Redesigning a two-helix minibinder against a MoaD/ThiS family protein from Nitrospira

The target is a MoaD/ThiS family protein from Nitrospira, and the binder is a minibinder of 89 residues. All structures and outcomes described here were computed by a prediction model, not measured in a laboratory.

Target sequence: MVTIELLGQLQTVDGERDVAVELTAPVSVRQVIQRQGIQLRHLLQLIREKKVLVTINKKIASDDSLVHDGDAIRLVGHDGFGGSGLGPTHS
Starting design: SMMEDFLINLIFGIVEGYEKLEKPHIKRMLYLNKKIAKLEKEGKTGSAEYKFLVKLRAKLVKAWKLFGKIIKIIVKTLRKMVWYLHANQ

Folding the sequences together gives this model.
């Protein structure tokens, strides 16, 4: 099982910050994200724009880095801090 | 490298710390909004309590936005440093 943790206010479309993925063979980080479809597709553009730090097992990686079973992926954004909705009518 | 690893773990700690502080901040803002709304429904918008709470809410919103802006700058800068170190290995 591969885990994906979304940090820095990154979320799935449904607002989740943790994703578990089954792997049968090593694939790239990009392929792991692509396999999650609509839930993570928005992250691919952010990664291309260099707005996301990609790590595997607490080491720097990229979307081309190979992912093995048991790996822990962390994707860290930086644009969500202090974000909208913190005021009189925040959700 | 050890510096790269240190900076990555620092980023994680800062981001996780921000998210831990966000929960009580949201809870406090919800409480303030509820108290202010109650005073408004009771017609007490001229009261000292109402005026204090409205000013407090505004200060907390501004402080949190400033805090978030600072965190954004720090994380963005640390991320650039990690990439610089990685590219020079």
């Amino acid at each position: 099982m591969v885990t994906i943790e979304l940090l820095g206010q990154l979320q799935t479309v449904d607002g989740e910050r943790d994703v578990a993925v089954e792997l049968t063979a090593p694939v790239s980080v990009r392929q792991v994200i692509q396999r999650q479809g609509i839930q993570l597709r928005h992250l691919l553009q952010l990664i291309r724009e260099k707005k996301v730090l990609v790590t595997i097992n607490k080491k720097i990686a990229s979307d081309d880095s190979l992912v093995h079973d048991g790996d822990a992926i962390r994707l860290v954004g930086h644009d969500g801090f202090g974000g909208s909705g913190l005021g009189p009518t925040h959700s | 490298s050890m510096m790269e690893d240190f900076l990555i773990n620092l980023i994680f700690g800062i981001v996780e710390g921000y998210e831990k502080l966000e929960k009580p901040h949201i809870k406090r803002m919800l409480y303030l909004n509820k108290k202010i709304a109650k005073l408004e429904k009771e017609g007490k918008t001229g009261s000292a309590e109402y005026k204090f709470l409205v000013k407090l809410r505004a200060k907390l919103v501004k402080a949190w936005k400033l805090f978030g802006k600072i965190i954004k700058i720090i994380v963005k800068t640390l991320r650039k440093m990690v990439w610089y170190l990685h590219a020079n290995q």

The starting design laid two helices against the target's strands and nearby loops. On helix 1, Phe12 sat at the centre, packed on target Leu7, Thr55, Lys58, Arg74 and Val76. Around it, Asp5 paired with target Lys59, Glu19 with target Arg17, and Val15 and Tyr18 met target Phe81. On helix 2, Ile71 and Val75 also packed on target Phe81, Lys72 paired with target Asp79, and Arg79 reached target Lys50, Lys51 and Leu53. Each step below mutated the best design so far, called the reference, and a mutant replaced it only when predicted to be better.

The first step was E16K. Glu16, on helix 1, formed a salt bridge with target Arg74 but also sat close to target Glu5, a like charge. The mutation was predicted to stabilize the complex, and E16K became the reference. Lys16 paired with target Glu5 and packed on target Leu7, though it now lay near the like charge of Arg74. Relief of the repulsion from Glu5 is a likely reason.

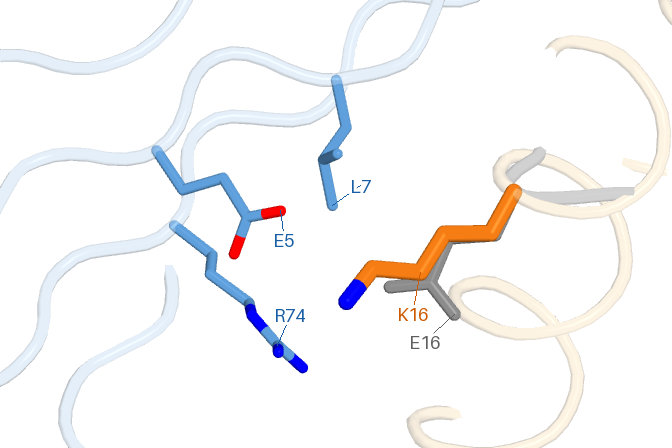
Close-up of E16K with target Glu5, Leu7 and Arg74, showing the old side chain in gray, the new one in orange and the target in blue. These views use one predicted model apiece and draw its polar contacts as dashes; the text counts only contacts that most of the models share.

The next step combined E19Y + G68M + K76S. Glu19 held a salt bridge with target Arg17, Gly68 lay near target Phe81 and Gly82, and Lys76 packed on target His78. Together they were predicted to destabilize the complex strongly, and the reference stayed. The model gave no trustworthy placement, so new contacts cannot be read. Tyrosine's lack of a charge for Arg17 may have contributed.

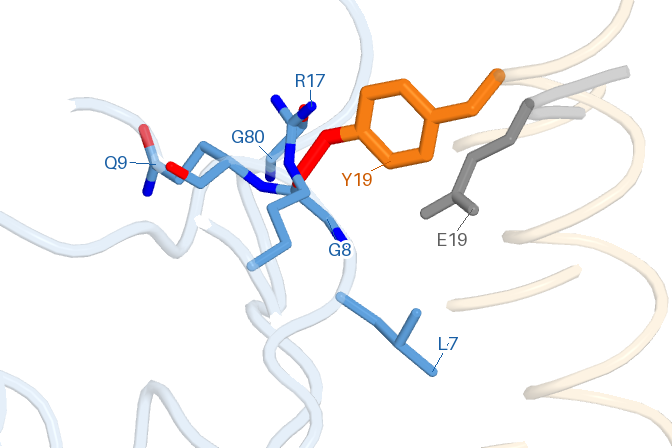
E19Y, with target Leu7, Gly8, Gln9, Arg17 and Gly80.

F12Y was then tried alone, adding a hydroxyl to the central ring that touched target Leu7, Thr55, Lys58, Arg74 and Val76. It came out behind in the prediction, so Phe12 remained. Tyr12 kept every one of those contacts and gained a hydrogen bond to target Thr55, while Arg79 lost its packing on target Val52. The local contacts do not explain the result.

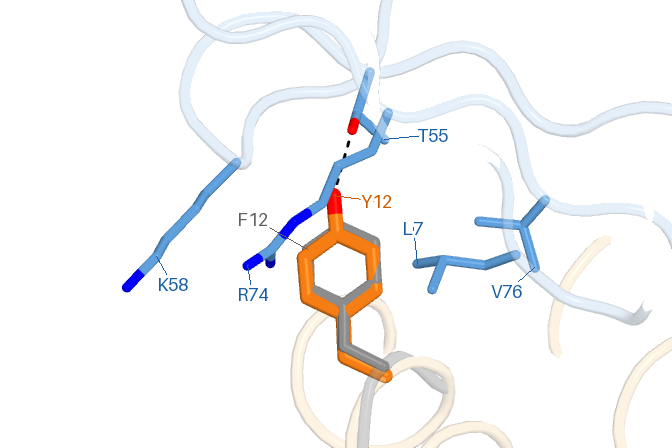
F12Y, with target Leu7, Thr55, Lys58, Arg74 and Val76.

E4F + E19M + I26M followed. Glu4 grazed target Ile60, Glu19 paired with target Arg17, and Ile26 lay at the edge of target Leu86. The trio was expected to reduce affinity greatly, and the reference was kept. Again no reliable placement emerged. Methionine cannot replace the salt bridge to Arg17, which is one possible factor among three mutations.

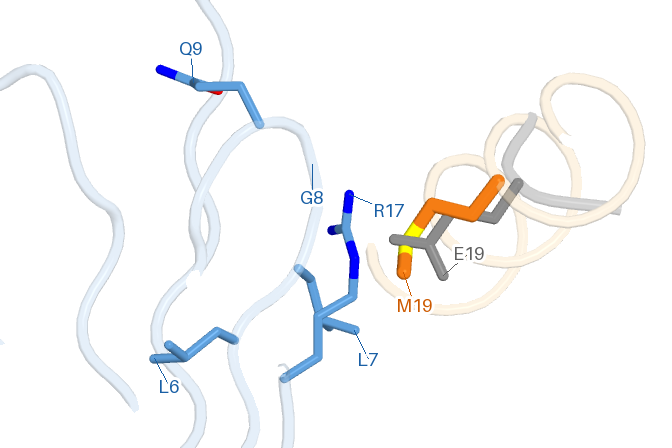
E19M, with target Leu6, Leu7, Gly8, Gln9 and Arg17.

V15L + E22L + R57Y came next. Val15 packed on target Leu7 and Phe81, Glu22 hydrogen-bonded to target Gln9, and Arg57 packed on target Pro88. The predicted effect was strongly negative, and the set was dropped. With no dependable pose, the cause stays open, though Leu22 could not have kept a side-chain hydrogen bond to Gln9.

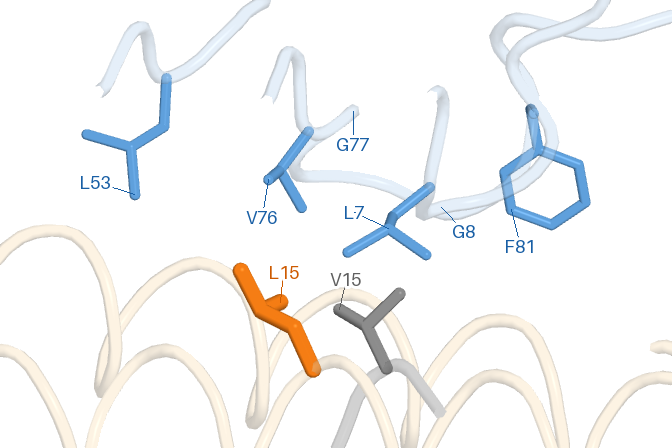
V15L, with target Leu7, Gly8, Leu53, Val76, Gly77 and Phe81.

E40L changed a helix 1 residue with no lasting target contact. Predicted affinity was essentially unchanged, and the reference stood. Leu40 found no lasting contact either, which probably explains the small effect, although Met29 gained packing on target Leu86.

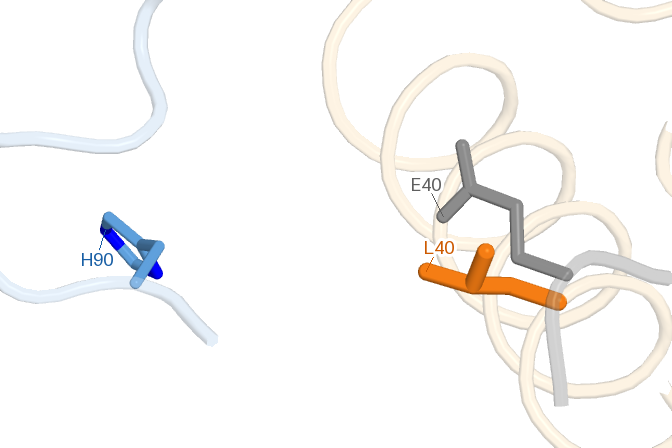
E40L, with target His90.

F12M + K16R + K72A altered three contacting residues: Phe12 in its central patch, Lys16 paired with target Glu5, and Lys72 paired with target Asp79. The combination was predicted to destabilize the complex severely and was not carried forward. Met12 kept only target Arg74 and Val76, Arg16 kept its salt bridge, and Ala72 merely grazed target His78 and Phe81. Alanine has no charge to offer Asp79, a plausible part of the loss.

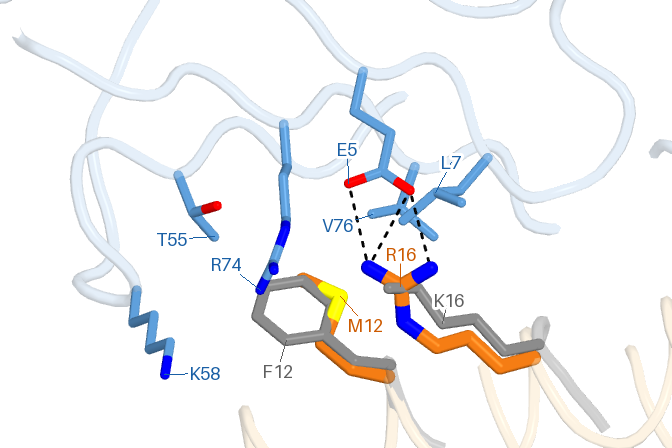
F12M and K16R, with target Glu5, Leu7, Thr55, Lys58, Arg74 and Val76.

F12L + K72R + R79M returned to two of those regions. Phe12 and Lys72 touched the target as before, while Arg79 packed on target Lys51, Val52 and Leu53 and hydrogen-bonded to His78 and the backbone of Lys50 and Lys51. This set came out ahead in the prediction and became the reference. Leu12 kept only target Arg74, Arg72 packed on target Asp79 and Phe81, and Met79 packed on target Leu53, Val76 and His78. Methionine's greasy side chain probably suits Leu53 and Val76, but the three mutations were not separated.

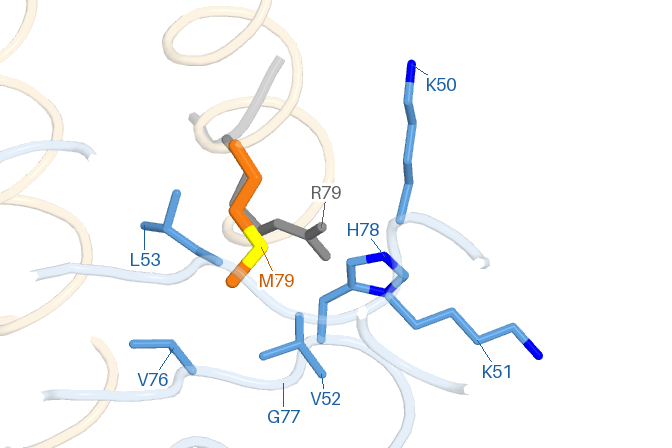
R79M, with target Lys50, Lys51, Val52, Leu53, Val76, Gly77 and His78.

E22G + W64T + K76H was next. Glu22 contacted target Gln9 and Arg17, Trp64 skimmed target Gly82, Ser84 and Gly85, and Lys76 packed on target His78. The set was expected to reduce affinity, so the reference stayed. His76 still packed on His78, and Thr64 stayed near the glycine-rich loop, but Gly22 lost both polar contacts. Having no side chain to make them is one likely cause.

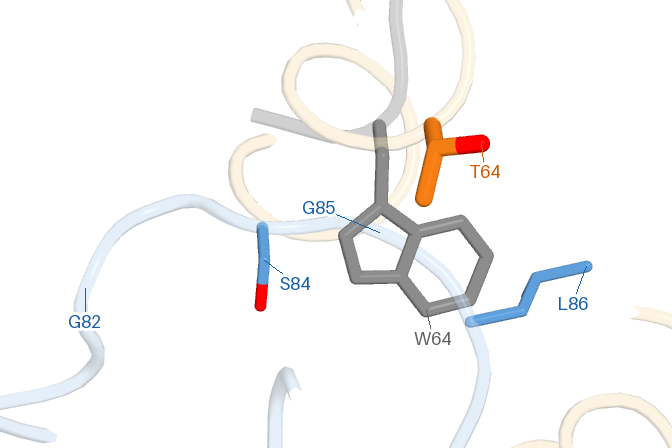
W64T, with target Gly82, Ser84, Gly85 and Leu86.

N33V + W64S + W83I touched three more places. Asn33 hydrogen-bonded to the backbone of target Gly87, Trp64 lay along the glycine-rich loop, and Trp83 packed on target Lys50, Val52 and Leu53. The predicted effect was heavily negative, and nothing was carried over. Val33 lost contact, Ser64 only brushed target Gly82, and Ile83 only grazed target Ile60. Replacing two large aromatics with smaller side chains may explain much of this.

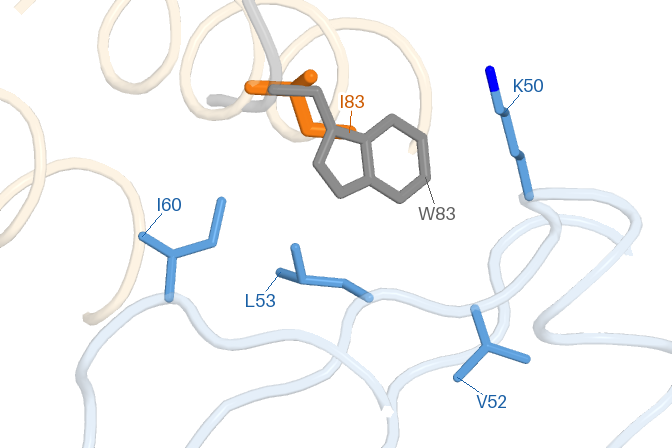
W83I, with target Lys50, Val52, Leu53 and Ile60.

V15I + K16G + E19D changed neighbours on helix 1: Val15 on target Leu7 and Phe81, Lys16 paired with target Glu5, and Glu19 paired with target Arg17. The prediction showed no real difference, and the reference remained. Ile15 packed on target Gly8 and Phe81, Gly16 touched nothing lasting, and Asp19 stayed near target Gln9 and Arg17. Keeping a negative charge near Arg17 may have helped limit the damage.

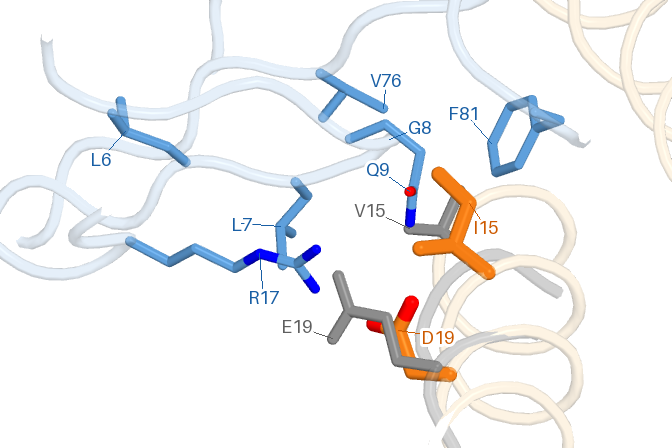
V15I and E19D, with target Leu6, Leu7, Gly8, Gln9, Arg17, Val76 and Phe81.

E4R + E19T + I71L followed. Glu4 lay near target Ile60, Glu19 paired with target Arg17, and Ile71 packed on target Phe81. Together they were predicted to weaken binding greatly, and they were discarded. Arg4 packed on Ile60 and Leu71 kept Phe81, but Thr19 made no lasting contact. Threonine is short and uncharged, a likely contributor.

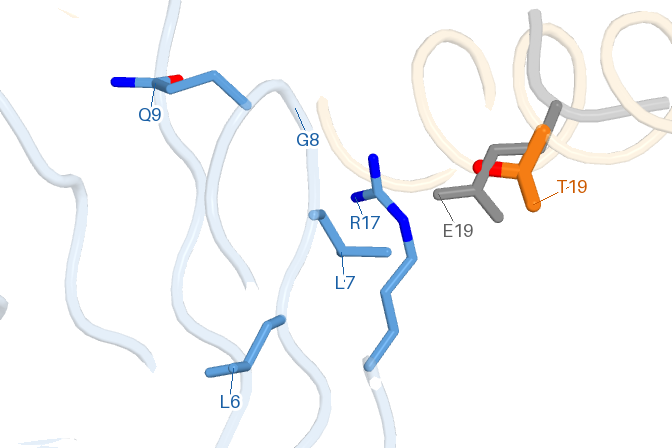
E19T, with target Leu6, Leu7, Gly8, Gln9 and Arg17.

L12Y + E22D + W83R revisited three positions. Leu12 packed only on target Arg74, Glu22 contacted target Gln9 and Arg17, and Trp83 packed on target Lys50, Val52 and Leu53. The combination was predicted to stabilize the complex and became the reference. Tyr12 packed on target Leu7, Lys58, Arg74 and Val76 and hydrogen-bonded to Thr55. Asp22 stayed near Gln9, while Arg83 packed on Lys50 and hydrogen-bonded to the backbone of Val52. Tyrosine's larger surface probably helped relative to leucine, though no variant isolated it.

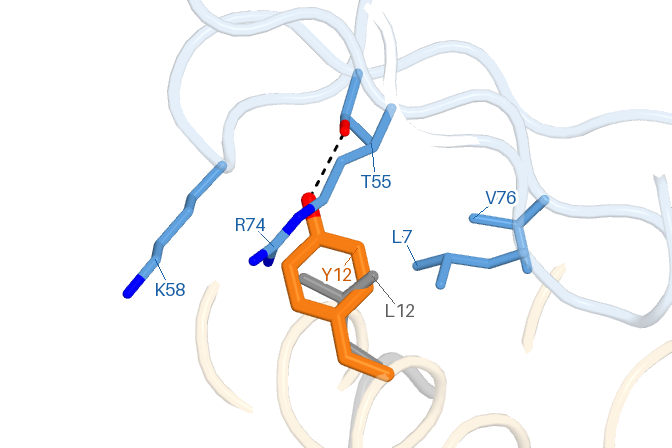
L12Y, with target Leu7, Thr55, Lys58, Arg74 and Val76.

D5E + Y18Q + G68I was tried on this new reference. Asp5 paired with target Lys59, Tyr18 packed on target Gln9 and Phe81 and hydrogen-bonded to the backbone of Gly82, and Gly68 lay near Phe81 and Gly82. The set came out far behind in the prediction and was rejected. Glu5 only grazed target Lys58, Gln18 kept only Phe81, and Ile68 packed on Phe81 and Gly82. Loss of the aromatic ring at 18 is a likely factor, but the added bulk at 68 cannot be excluded.

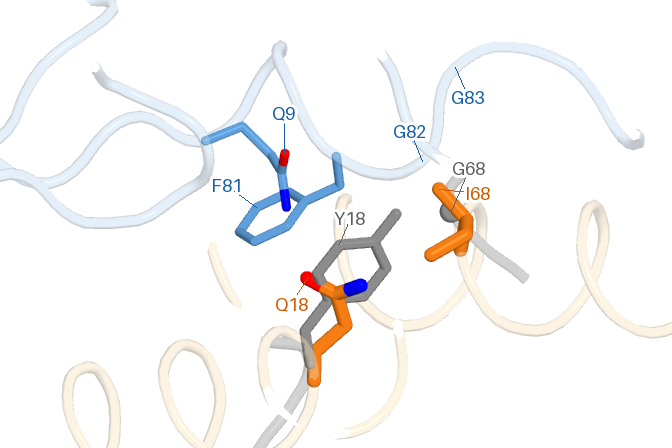
Y18Q and G68I, with target Gln9, Phe81, Gly82 and Gly83.

D5E appeared again in D5E + I26T + I71V. Asp5 held its salt bridge to target Lys59, Ile26 skimmed target Gly85, and Ile71 packed on target Phe81. Predicted affinity hardly moved, and the reference stayed. Glu5 lost lasting contact, Thr26 sat near target Leu86, and Val71 still packed on Phe81. This suggests that D5E was not the main problem in the previous step.

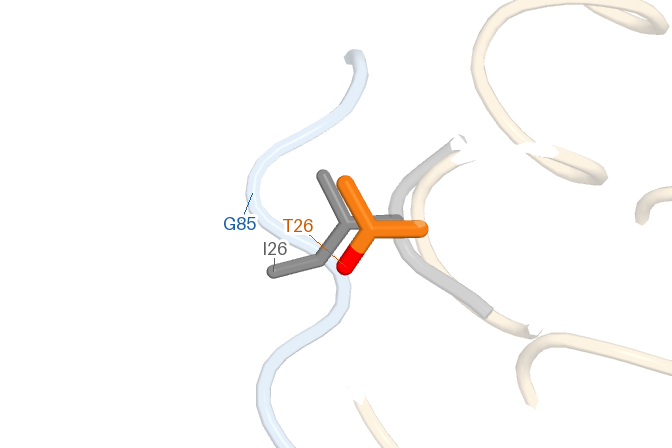
I26T, with target Gly85.

K16P + I71L + R72K came next. Lys16 packed on target Leu7 near the like charge of Arg74, Ile71 packed on target Phe81, and Arg72 packed on target Asp79. The trio was predicted to destabilize the complex markedly and was not kept. Leu71 and Lys72 both retained their contacts, but Pro16 had none. Proline disfavors the middle of a helix, which is the likeliest cause.

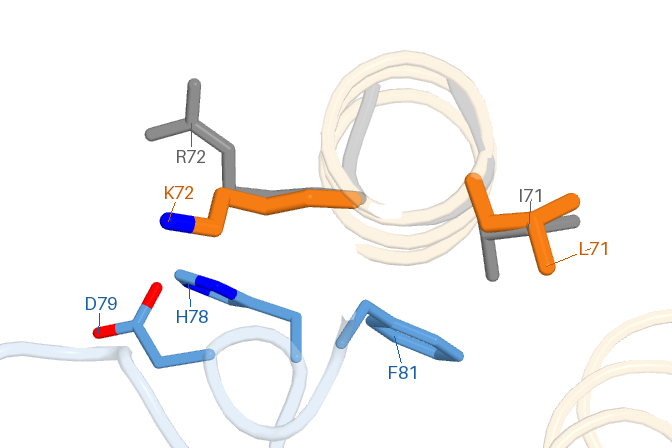
R72K and I71L, with target His78, Asp79 and Phe81.

Y12R + W64F + V75I altered Tyr12 in the central patch, Trp64 on target Gly82, and Val75 on target His78 and Phe81. It was expected to reduce affinity sharply, leaving the reference in place. Arg12 paired with target Glu5 and still packed on Leu7 and Arg74, Phe64 only grazed target Ser84, and Ile75 kept its contacts. A positive charge beside Arg74 probably suited this patch poorly.

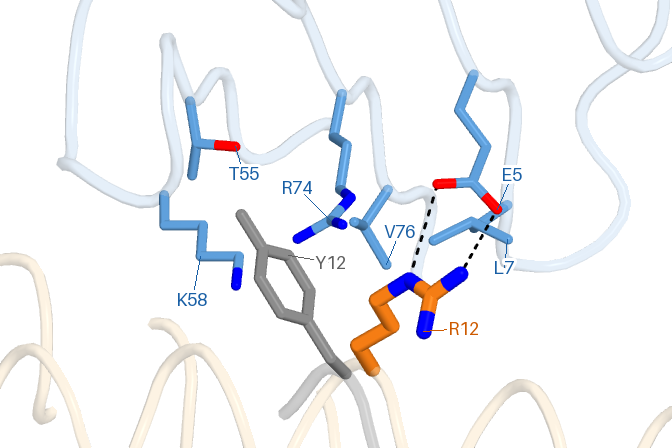
Y12R, with target Glu5, Leu7, Thr55, Lys58, Arg74 and Val76.

K16E + R72Y + V82G tested Lys16 on target Leu7, Arg72 on target Asp79, and Val82 on target Ile60. The predicted effect was negative, and the reference held. Glu16 made no lasting contact, Tyr72 packed on target His78 and Asp79, and Gly82 scarcely met Ile60. Removing the hydrophobic side chain at 82 may have cost some packing.

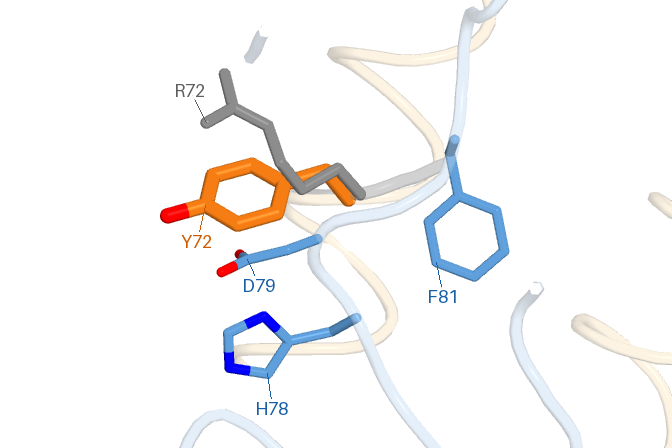
R72Y, with target His78, Asp79 and Phe81.

E4N + I8V + E19R changed Glu4 near target Ile60, Ile8 on target Lys58, Lys59 and Ile60, and Glu19 paired with target Arg17. The prediction put it level with the reference, which was retained. Asn4 stayed near Ile60, and Val8 shifted to target Thr55. Arg19 packed on Arg17 despite the like charge and hydrogen-bonded to the backbone of target Leu6, which may have offset the lost salt bridge.

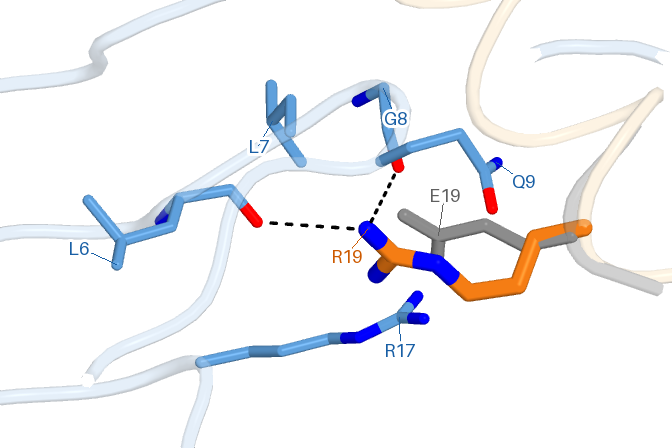
E19R, with target Leu6, Leu7, Gly8, Gln9 and Arg17.

The best design overall was therefore the one set by L12Y + E22D + W83R. Relative to the start it carries F12Y + E16K + E22D + K72R + R79M + W83R, and its predicted affinity is much higher.

Final design: SMMEDFLINLIYGIVKGYEKLDKPHIKRMLYLNKKIAKLEKEGKTGSAEYKFLVKLRAKLVKAWKLFGKIIRIIVKTLMKMVRYLHANQ

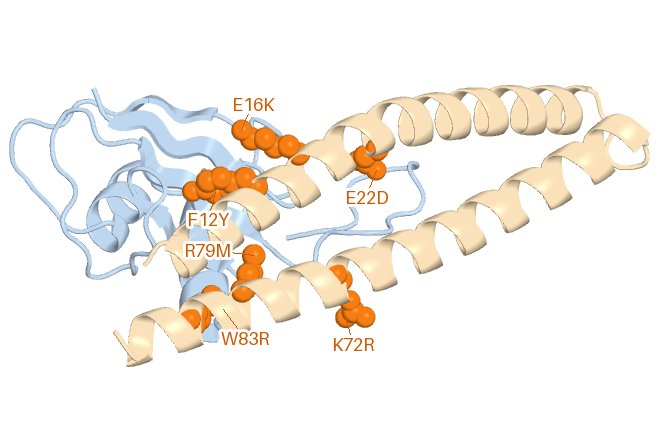
The whole final complex, with the target in pale blue, the binder in pale orange and the side chains that differ from the start as orange spheres.

What does this target want from a binder? The predictions favor a broad side chain at position 12, over target Leu7, Thr55 and Val76. Tyrosine served in the final design, although it fell behind phenylalanine when tested alone in an earlier background; arginine is best avoided. At 16, lysine was favored over glutamate in a clean comparison. Glycine was tolerated in a group, while proline is a risk. Position 19, facing target Arg17, tolerated charged residues, whereas tyrosine, methionine and threonine appeared only in sets that lost heavily. An acid at 22 seems safer than leucine or glycine.

Around target Phe81 and the glycine-rich loop, the predictions favor keeping Tyr18, Trp64 and a hydrophobic residue at 71; every replacement of Trp64 came in a losing set. Arginine at 72 suits target Asp79, methionine at 79 suits Leu53 and Val76, and arginine at 83 suits the Lys50 to Val52 stretch. Those three arrived in groups, so their separate contributions remain uncertain. Position 40, away from the interface, offers little to gain.